The starting design was an antibody Fv, a heavy chain (HC) paired with a light chain (LC), modelled against YhbY, an RNA-binding ribosome assembly protein from Eubacteriales. All structures and binding changes described here were computed, and none was checked by experiment.

Target sequence: MINGKQRAMLRKMGNRLDPTIQIGKGGINENVINEARRELFDKELVKISVLRNVPESTKQISDEIARQTGAEVVQVIGRKFVLYKRNEEEPIIML

Starting design: VH: EVQLQQSGPELEKPGASVKISCKASGYTFTDYTMNWVKQSNGKSLEWIGNIIPLFELVSYNQKFKGRATLTVDKSSSTAYMQLKSLTSEDSAVYYCARSGLRSLYLQYWGQGTTLTVSS VL: DIQMTQSPASLSASVGETVTITCRASKNINSKLAWYQQKQGKSPQLLVYNANNLAEGVPSRFSGSGSGTQFSLKINSLQPEDFGSYYCQHYEELPLTFGGGTKLEIK

Predicted complex (target, then binder):
Amino acid sequence: MINGKQRAMLRKMGNRLDPTIQIGKGGINENVINEARRELFDKELVKISVLRNVPESTKQISDEIARQTGAEVVQVIGRKFVLYKRNEEEPIIML
Amino acid sequence: EVQLQQSGPELEKPGASVKISCKASGYTFTDYTMNWVKQSNGKSLEWIGNIIPLFELVSYNQKFKGRATLTVDKSSSTAYMQLKSLTSEDSAVYYCARSGLRSLYLQYWGQGTTLTVSS
Amino acid sequence: DIQMTQSPASLSASVGETVTITCRASKNINSKLAWYQQKQGKSPQLLVYNANNLAEGVPSRFSGSGSGTQFSLKINSLQPEDFGSYYCQHYEELPLTFGGGTKLEIK
Repeated sequence: MINGKQRAMLRKMGNRLDPTIQIGKGGINENVINEARRELFDKELVKISVLRNVPESTKQISDEIARQTGAEVVQVIGRKFVLYKRNEEEPIIML
Repeated sequence: EVQLQQSGPELEKPGASVKISCKASGYTFTDYTMNWVKQSNGKSLEWIGNIIPLFELVSYNQKFKGRATLTVDKSSSTAYMQLKSLTSEDSAVYYCARSGLRSLYLQYWGQGTTLTVSS
Repeated sequence: DIQMTQSPASLSASVGETVTITCRASKNINSKLAWYQQKQGKSPQLLVYNANNLAEGVPSRFSGSGSGTQFSLKINSLQPEDFGSYYCQHYEELPLTFGGGTKLEIK
């Protein structure tokens, strides 16, 4: 569990990210979860966007994807959110 | 083809600052780490620090912390190294060099930028 | 910081000879060691990574070995283009540090 100082650092880093995963009408599916797992394993920090026509809130989507990937939600801003998961074998972000 | 093109030679006086650029091409700039290395007297190699462009996350060799500043411009795939409060000891060739995010061996090197600091 | 002790500092050899350069780390770096070649007036170039993996395009007469704290770069059947300086570098932790270099000269 990241502390407040660590969360602030990750938020600063996340502000500079572009989304690499987009949630559309299909919502959360196996392909989205697998893509999120891969990106979290490779980069530890990933930004995801949610299209306007998705009925679930961005917070609901972020919480569910975090749960299925074992990630932490770093921030939710508008229709975008940032997930963090430490690569326990070879981390790249030192908190 | 991976290329790291550095800015040209610099001549400065003690106490000045210098900013050296390193333009990357031939790869996805945000997938790798950019390192900076100083070579003194054509021999000694010292790691100054690195930056992960994706996160703009910087790590410094303690020897250079406070005097060196590493930045990037992701839109132009360019890394910068600024060195302030120059002394004659800063006269050297400075290299940018690309590594992976985790495996920090330096696979591609820029051509080097010669800095001369003299009164 | 991890210190890299490289030897010899200079080495004279003839074309066709086999030479070995060594590098010792002040603590265990597993296999996280690279070797570089620098020809006069040029940037360093990667020869070996992960202690024993040749970089792309590096001739097979080069070989790296070792793990832990003791490492070697061997050059079999020395060629004229092999003269220059050689450096080891660890990447077990930050800061990255280099050996002091070995200047390989023609005898």

Residues are numbered sequentially along each chain, and those without an HC or LC label belong to the target.

The heavy chain formed the starting interface. In CDR-H2, HC Leu54, HC Phe55 and HC Leu57 covered a largely hydrophobic patch around Met13, Leu17, Leu45 and Ile93. HC Asp31 in CDR-H1 paired with Lys43, and HC Glu56 with Arg16. From CDR-H3, HC Leu101 and HC Arg102 reached Ile92, in a loop near the target's C-terminus.

The first mutant changed HC aspartate 31 to asparagine, leucine 54 to phenylalanine and arginine 102 to aspartate. The aspartate had bridged to Lys43, the leucine had touched Leu17 and Lys43, and the arginine had hydrogen-bonded to the backbone of Phe41, Asp42 and Glu90. It ranked far worse and could not be placed reliably. Putting a carboxylate among backbone oxygens and acidic residues is one plausible cause.

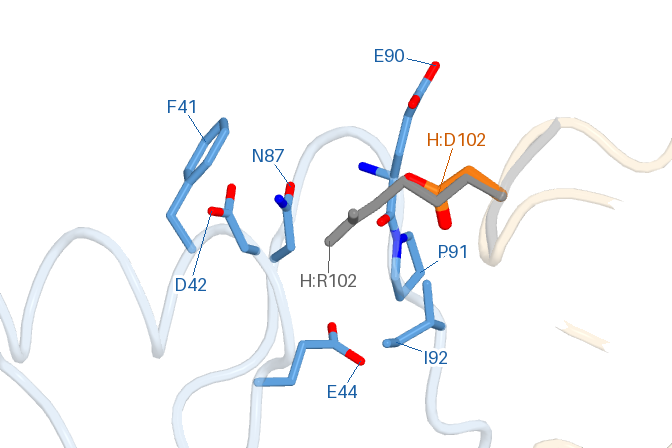
HC arginine 102 to aspartate, overlaid on the starting pose near Phe41, Asp42 and Glu90, with the old side chain gray, the new one orange and target residues blue. Here and below, any dashes link polar atoms that lie close in one sampled model; the text goes by what most predictions agree on, which may be fewer bonds.

Changing HC phenylalanine 55 to tyrosine added a hydroxyl to a ring nestled among Met13, Leu17, Lys43, Leu45 and Ile93. The predicted loss was large, and the binding mode became uncertain. Such greasy surroundings may offer a hydroxyl neither room nor a partner.

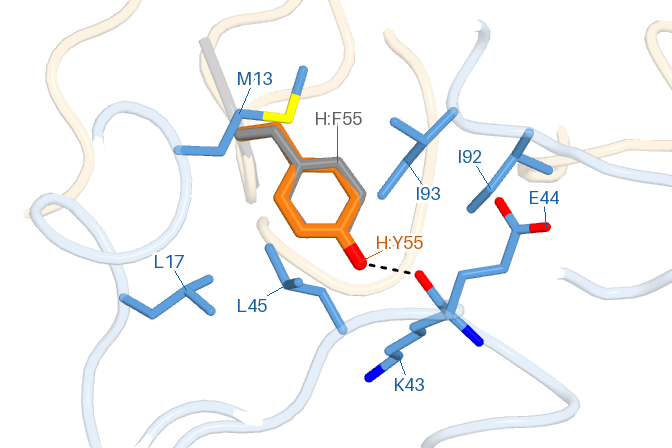
HC phenylalanine 55 to tyrosine, with Met13, Leu17, Leu45 and Ile93.

Next came HC leucine 57 to glutamine, replacing a side chain that rested on Met13. This ranked far better and became the current lead. The glutamine hydrogen-bonded to the backbone of Ile92 and Met94 while lying against Ile93 and Met94. Its amide, both donor and acceptor, probably suits the exposed backbone of that loop. Elsewhere, HC Phe55 reached Ile92 and LC Lys32 formed a salt bridge with Glu90.

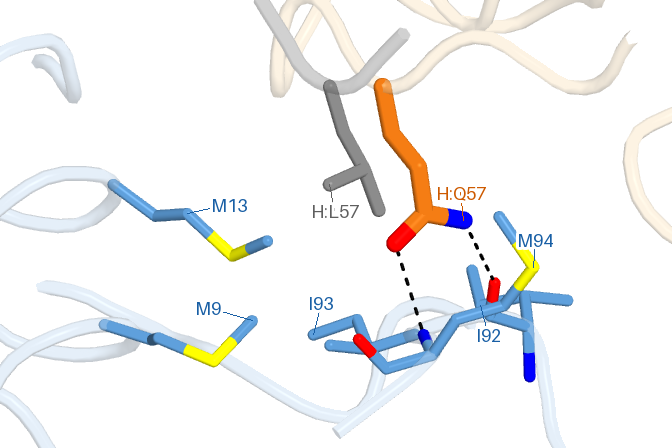
HC leucine 57 to glutamine, with Met13, Ile92, Ile93 and Met94.

On that background, HC aspartate 31 to isoleucine was combined with HC isoleucine 52 to asparagine and leucine 101 to aspartate. The first position had paired with Lys43, the second grazed Ile92, and the third leaned on it. Together they were expected to hurt badly, and no dependable complex emerged. Losing a charge pair while making the neighbours of Ile92 polar could explain it.

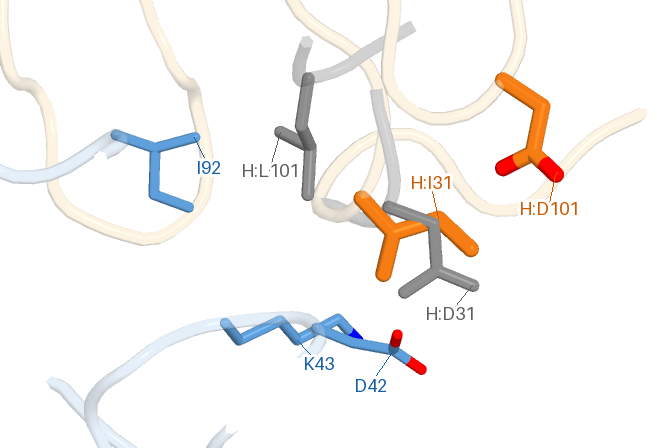
HC leucine 101 to aspartate and aspartate 31 to isoleucine, overlaid on the lead's pose near Asp42, Lys43 and Ile92.

Another mutant took HC leucine 54 to phenylalanine, phenylalanine 55 to isoleucine and glycine 100 to glutamate. The leucine had touched Leu17 and Lys43, the ring had filled the hydrophobic patch, and the glycine had no lasting contact. A predicted gain made this the current lead. HC Phe54 kept the leucine's partners and added Ile92, HC Ile55 held only Met13 and Ile93, and HC Glu100 stayed clear of the target. HC Leu101 loosened its hold on Ile92. Moving the ring along by one position may have improved the fit, though the mutations arrived together.

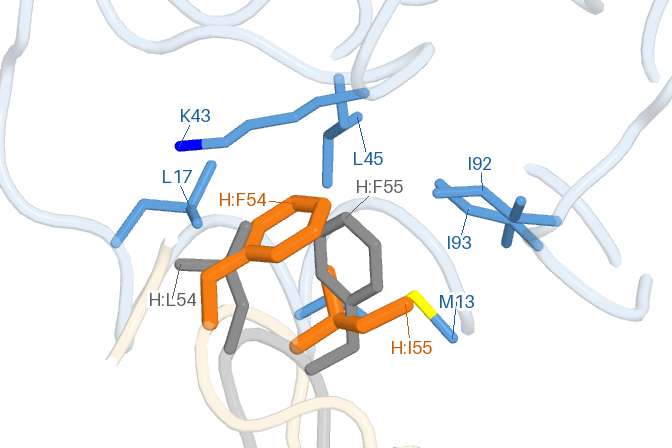
HC phenylalanine 55 to isoleucine and leucine 54 to phenylalanine, with Met13, Leu17, Lys43, Ile92 and Ile93.

HC aspartate 31 to isoleucine was then tried with HC isoleucine 52 to serine, valine 58 to isoleucine and leucine 101 to glutamine. Apart from the bridge to Lys43, the old residues had only brushed the target, around Asp42, Lys43, Ile92 and Met94. The mutant ranked far worse, with its position on the target unresolved. The missing charge pair was again a suspect, but could not be singled out.

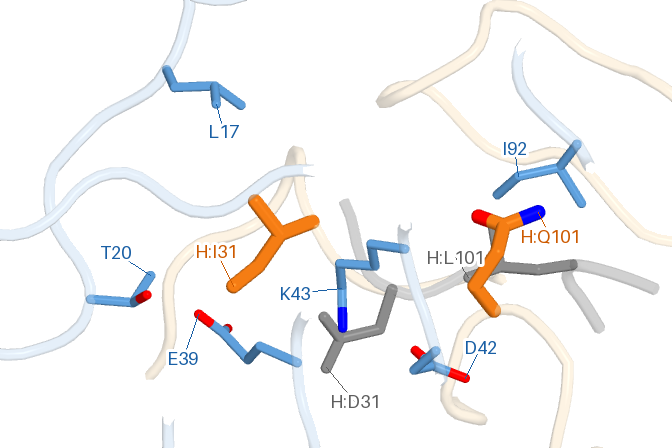
HC leucine 101 to glutamine and aspartate 31 to isoleucine, with Asp42, Lys43 and Ile92.

The following mutant carried HC leucine 101 to phenylalanine, leucine 104 to lysine and glutamine 107 to histidine, plus LC leucine 94 to phenylalanine. Only HC Leu101 had met the target, skimming Asp42, Lys43 and Ile92. The set was expected to help, and all four mutations entered the current lead. HC Phe101 settled against those same residues, and HC Arg102 gained a salt bridge to Asp42. The broader ring may have filled a gap, although the other mutations, still out of contact, could have acted indirectly.

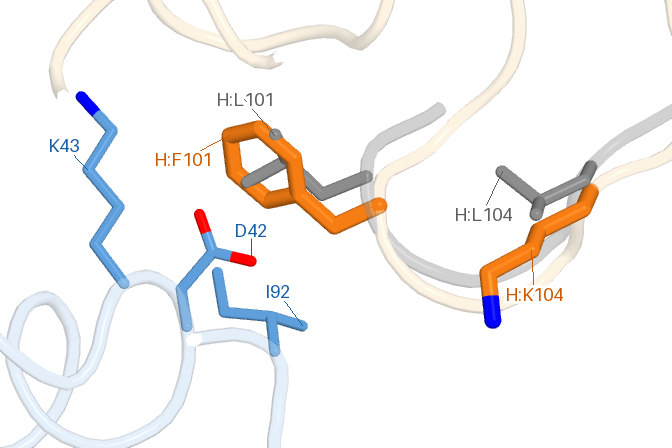
HC leucine 101 to phenylalanine and leucine 104 to lysine, with Asp42, Lys43 and Ile92.

Next, HC aspartate 31 to arginine, isoleucine 55 to threonine and phenylalanine 101 to leucine altered the partner of Lys43, the cover over Met13 and Ile93, and the newly added ring. A large predicted loss followed, without a trustworthy pose. Repulsion from Lys43 and thinner hydrophobic packing may both have contributed.

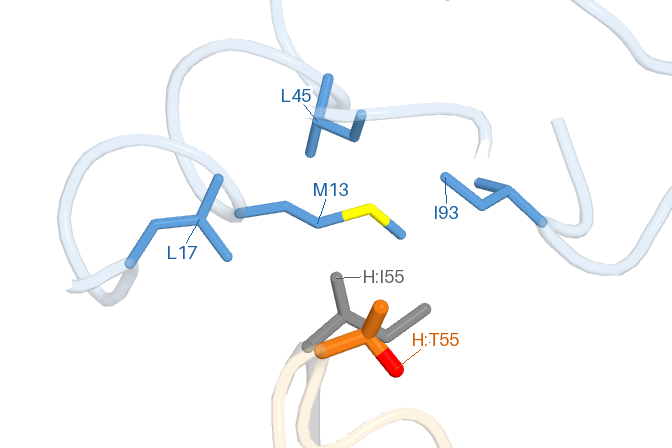
HC isoleucine 55 to threonine, overlaid on the lead's pose near Met13 and Ile93.

HC phenylalanine 54 to leucine, made alone, restored the original residue where the ring spanned Leu17, Lys43 and Ile92. It ranked far worse. The leucine kept Leu17 and Lys43 but fell short of Ile92, suggesting that the ring's reach mattered in this background.

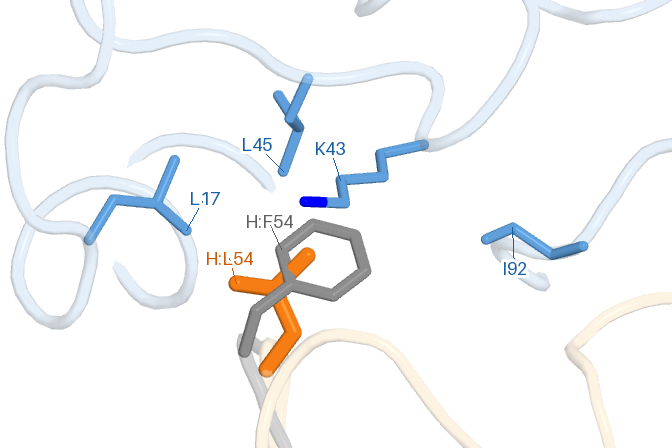
HC phenylalanine 54 to leucine, with Leu17, Lys43 and Ile92.

A more conservative set changed HC aspartate 31 to glutamate, valine 58 to isoleucine and phenylalanine 101 to leucine, at positions facing Lys43, the edge of Met94, and the Asp42, Lys43 and Ile92 cluster respectively. The result was a predicted loss. HC Glu31 kept the salt bridge and HC Ile58 still only grazed Met94, but HC Leu101 touched just Ile92, and HC Arg102 lost its bridge to Asp42. That pointed to the missing ring without isolating it.

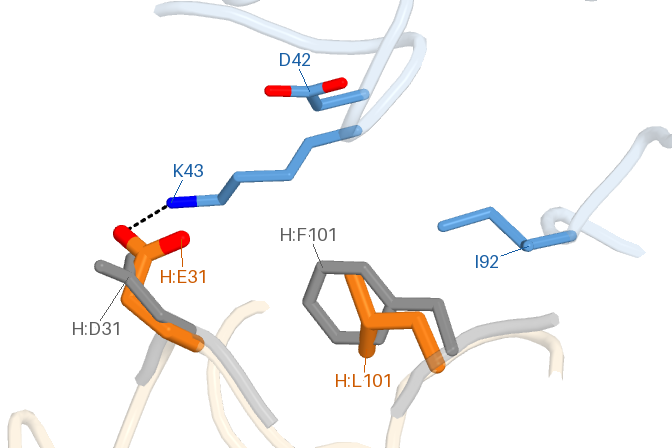
HC phenylalanine 101 to leucine and aspartate 31 to glutamate, with Asp42, Lys43 and Ile92.

HC aspartate 31 to asparagine, phenylalanine 54 to leucine and arginine 102 to serine were then joined by LC lysine 32 to glycine. The HC residues had engaged Lys43, Leu17, Ile92 and the backbone around Asp42, while the lysine by now only brushed Glu90. This mutant ranked far worse and could not be docked with confidence. The change at HC 54 had already been costly alone, leaving the others' share unclear.

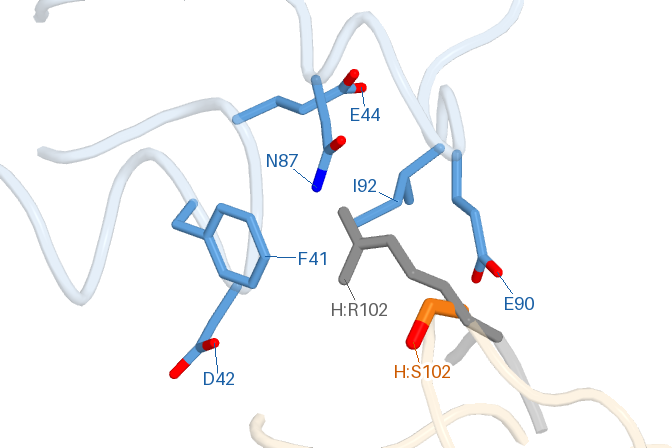
HC arginine 102 to serine, with Phe41, Asp42, Glu90 and Ile92.

HC glutamate 56 to aspartate shortened a side chain that now made only glancing contact with Arg16. The ranking was essentially unchanged, so the glutamate stayed. The aspartate did form a salt bridge with Arg16, but a pair at the rim may gain little over being surrounded by water.

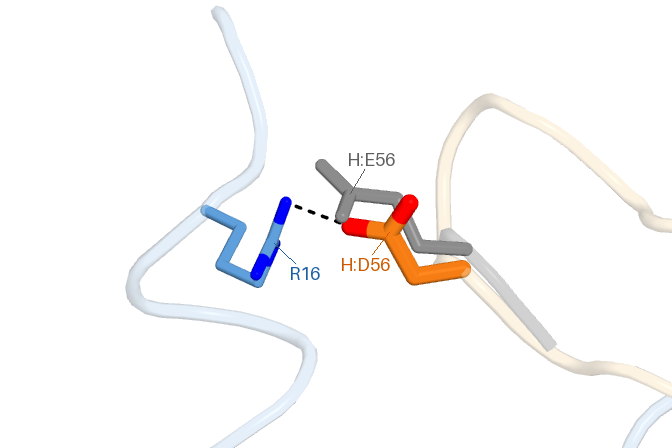
HC glutamate 56 to aspartate, with Arg16.

Another combination was HC phenylalanine 54 to aspartate, valine 58 to lysine and phenylalanine 101 to tryptophan. Both rings had touched Lys43 and Ile92, and the valine had skirted Met94. It was expected to hurt considerably. HC Asp54 retained only Leu17, HC Lys58 remained marginal, and HC Trp101 kept Lys43 and Ile92 but not Asp42. HC Arg102 switched its salt bridge from Asp42 to Glu90. A short, charged residue at HC 54 probably covered the patch poorly.

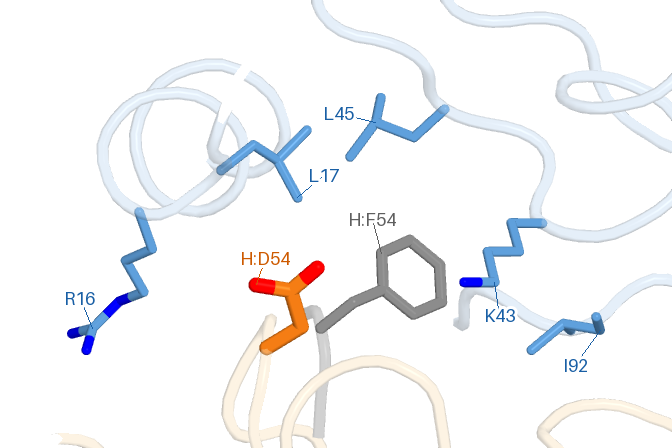
HC phenylalanine 54 to aspartate, with Leu17, Lys43 and Ile92.

The next mutant returned four HC positions to their starting residues: phenylalanine 54 to leucine, glutamine 57 to leucine, glutamate 100 to glycine and phenylalanine 101 to leucine. The rings had met Lys43 and Ile92, the glutamine had bonded to the loop's backbone, and the glutamate had no steady partner. The predicted loss was severe and the pose unreliable, consistent with weakening the hold on Ile92 from several sides.

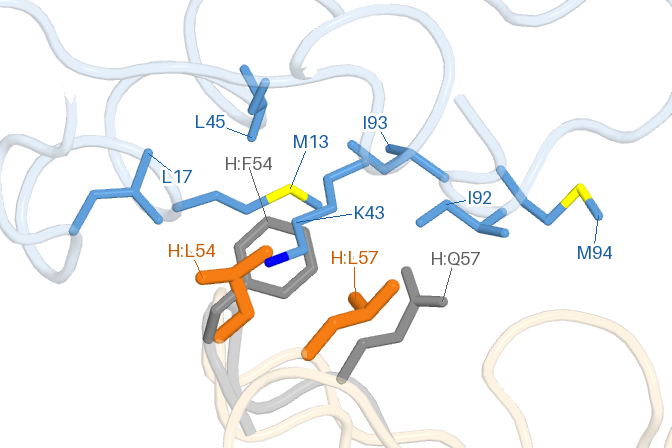
HC glutamine 57 to leucine and phenylalanine 54 to leucine, with Leu17, Lys43, Ile92 and Met94.

HC arginine 102 to threonine replaced the residue that bonded to the backbone of Phe41, Asp42 and Glu90, paired with Asp42 and lay along Ile92. On its own it ranked far worse, leaving no convincing pose. Like the aspartate and serine tried there, threonine presumably lacked the length and positive charge for that network.

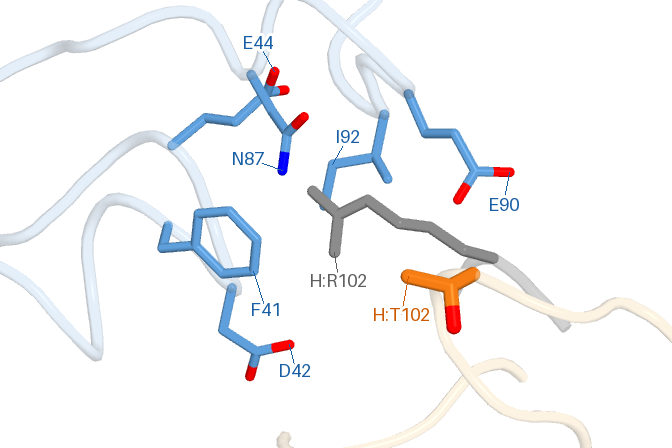
HC arginine 102 to threonine, overlaid on the lead's pose near Phe41, Asp42, Glu90 and Ile92.

HC phenylalanine 54 to methionine put a flexible chain in place of the ring against Leu17, Lys43 and Ile92. This ranked worse, though less sharply than leucine had. Methionine also kept Leu17 and Lys43 while missing Ile92, so hydrophobicity alone did not seem sufficient.

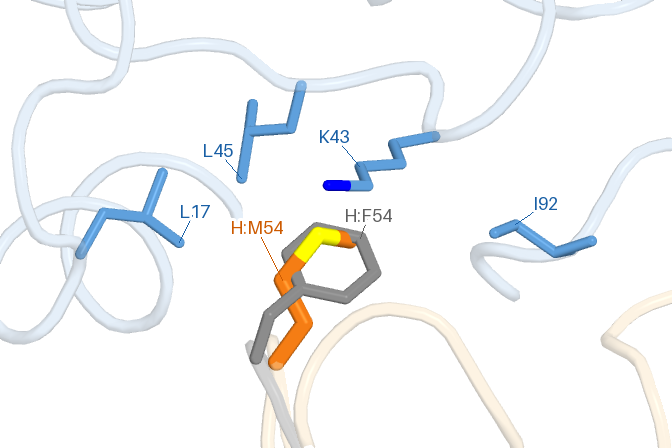
HC phenylalanine 54 to methionine, with Leu17, Lys43 and Ile92.

The best design was therefore the current lead, carrying HC Phe54, Ile55, Gln57, Glu100, Phe101, Lys104 and His107, plus LC Phe94. It ranked far better than the start, with a confidently predicted interface.

Final design: VH: EVQLQQSGPELEKPGASVKISCKASGYTFTDYTMNWVKQSNGKSLEWIGNIIPFIEQVSYNQKFKGRATLTVDKSSSTAYMQLKSLTSEDSAVYYCARSEFRSKYLHYWGQGTTLTVSS VL: DIQMTQSPASLSASVGETVTITCRASKNINSKLAWYQQKQGKSPQLLVYNANNLAEGVPSRFSGSGSGTQFSLKINSLQPEDFGSYYCQHYEEFPLTFGGGTKLEIK

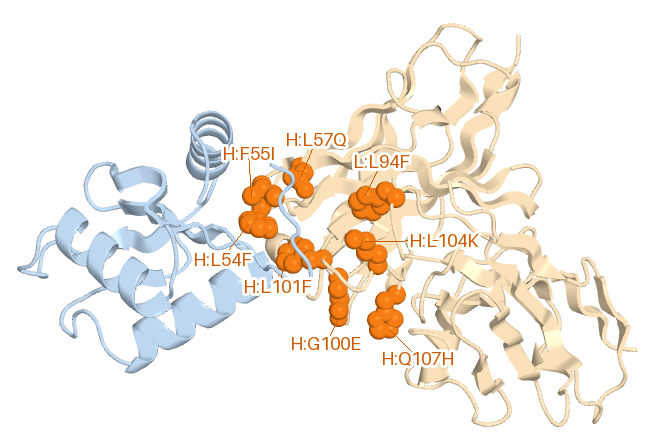
The final complex, with the target pale blue, the binder pale orange and side chains that differ from the start as orange spheres.

For this target, the predictions favor surrounding Ile92 and Lys43 with hydrophobic surface while satisfying the nearby backbone. The firmest evidence supports phenylalanine at HC 54, glutamine at HC 57 for the backbone of Ile92 and Met94, and arginine at HC 102 for Phe41, Asp42 and Glu90. Combined mutations also suggest phenylalanine at HC 101, a nonpolar residue at HC 55 over Met13 and Ile93, and an acid at HC 31 facing Lys43. Framework HC Lys74 bonded to the backbone of Arg16 in both the starting and final designs but was never varied, and either acid served at HC 56. The predictions disfavor smaller or charged residues at HC 54, hydroxyls at HC 55 and short side chains at HC 102.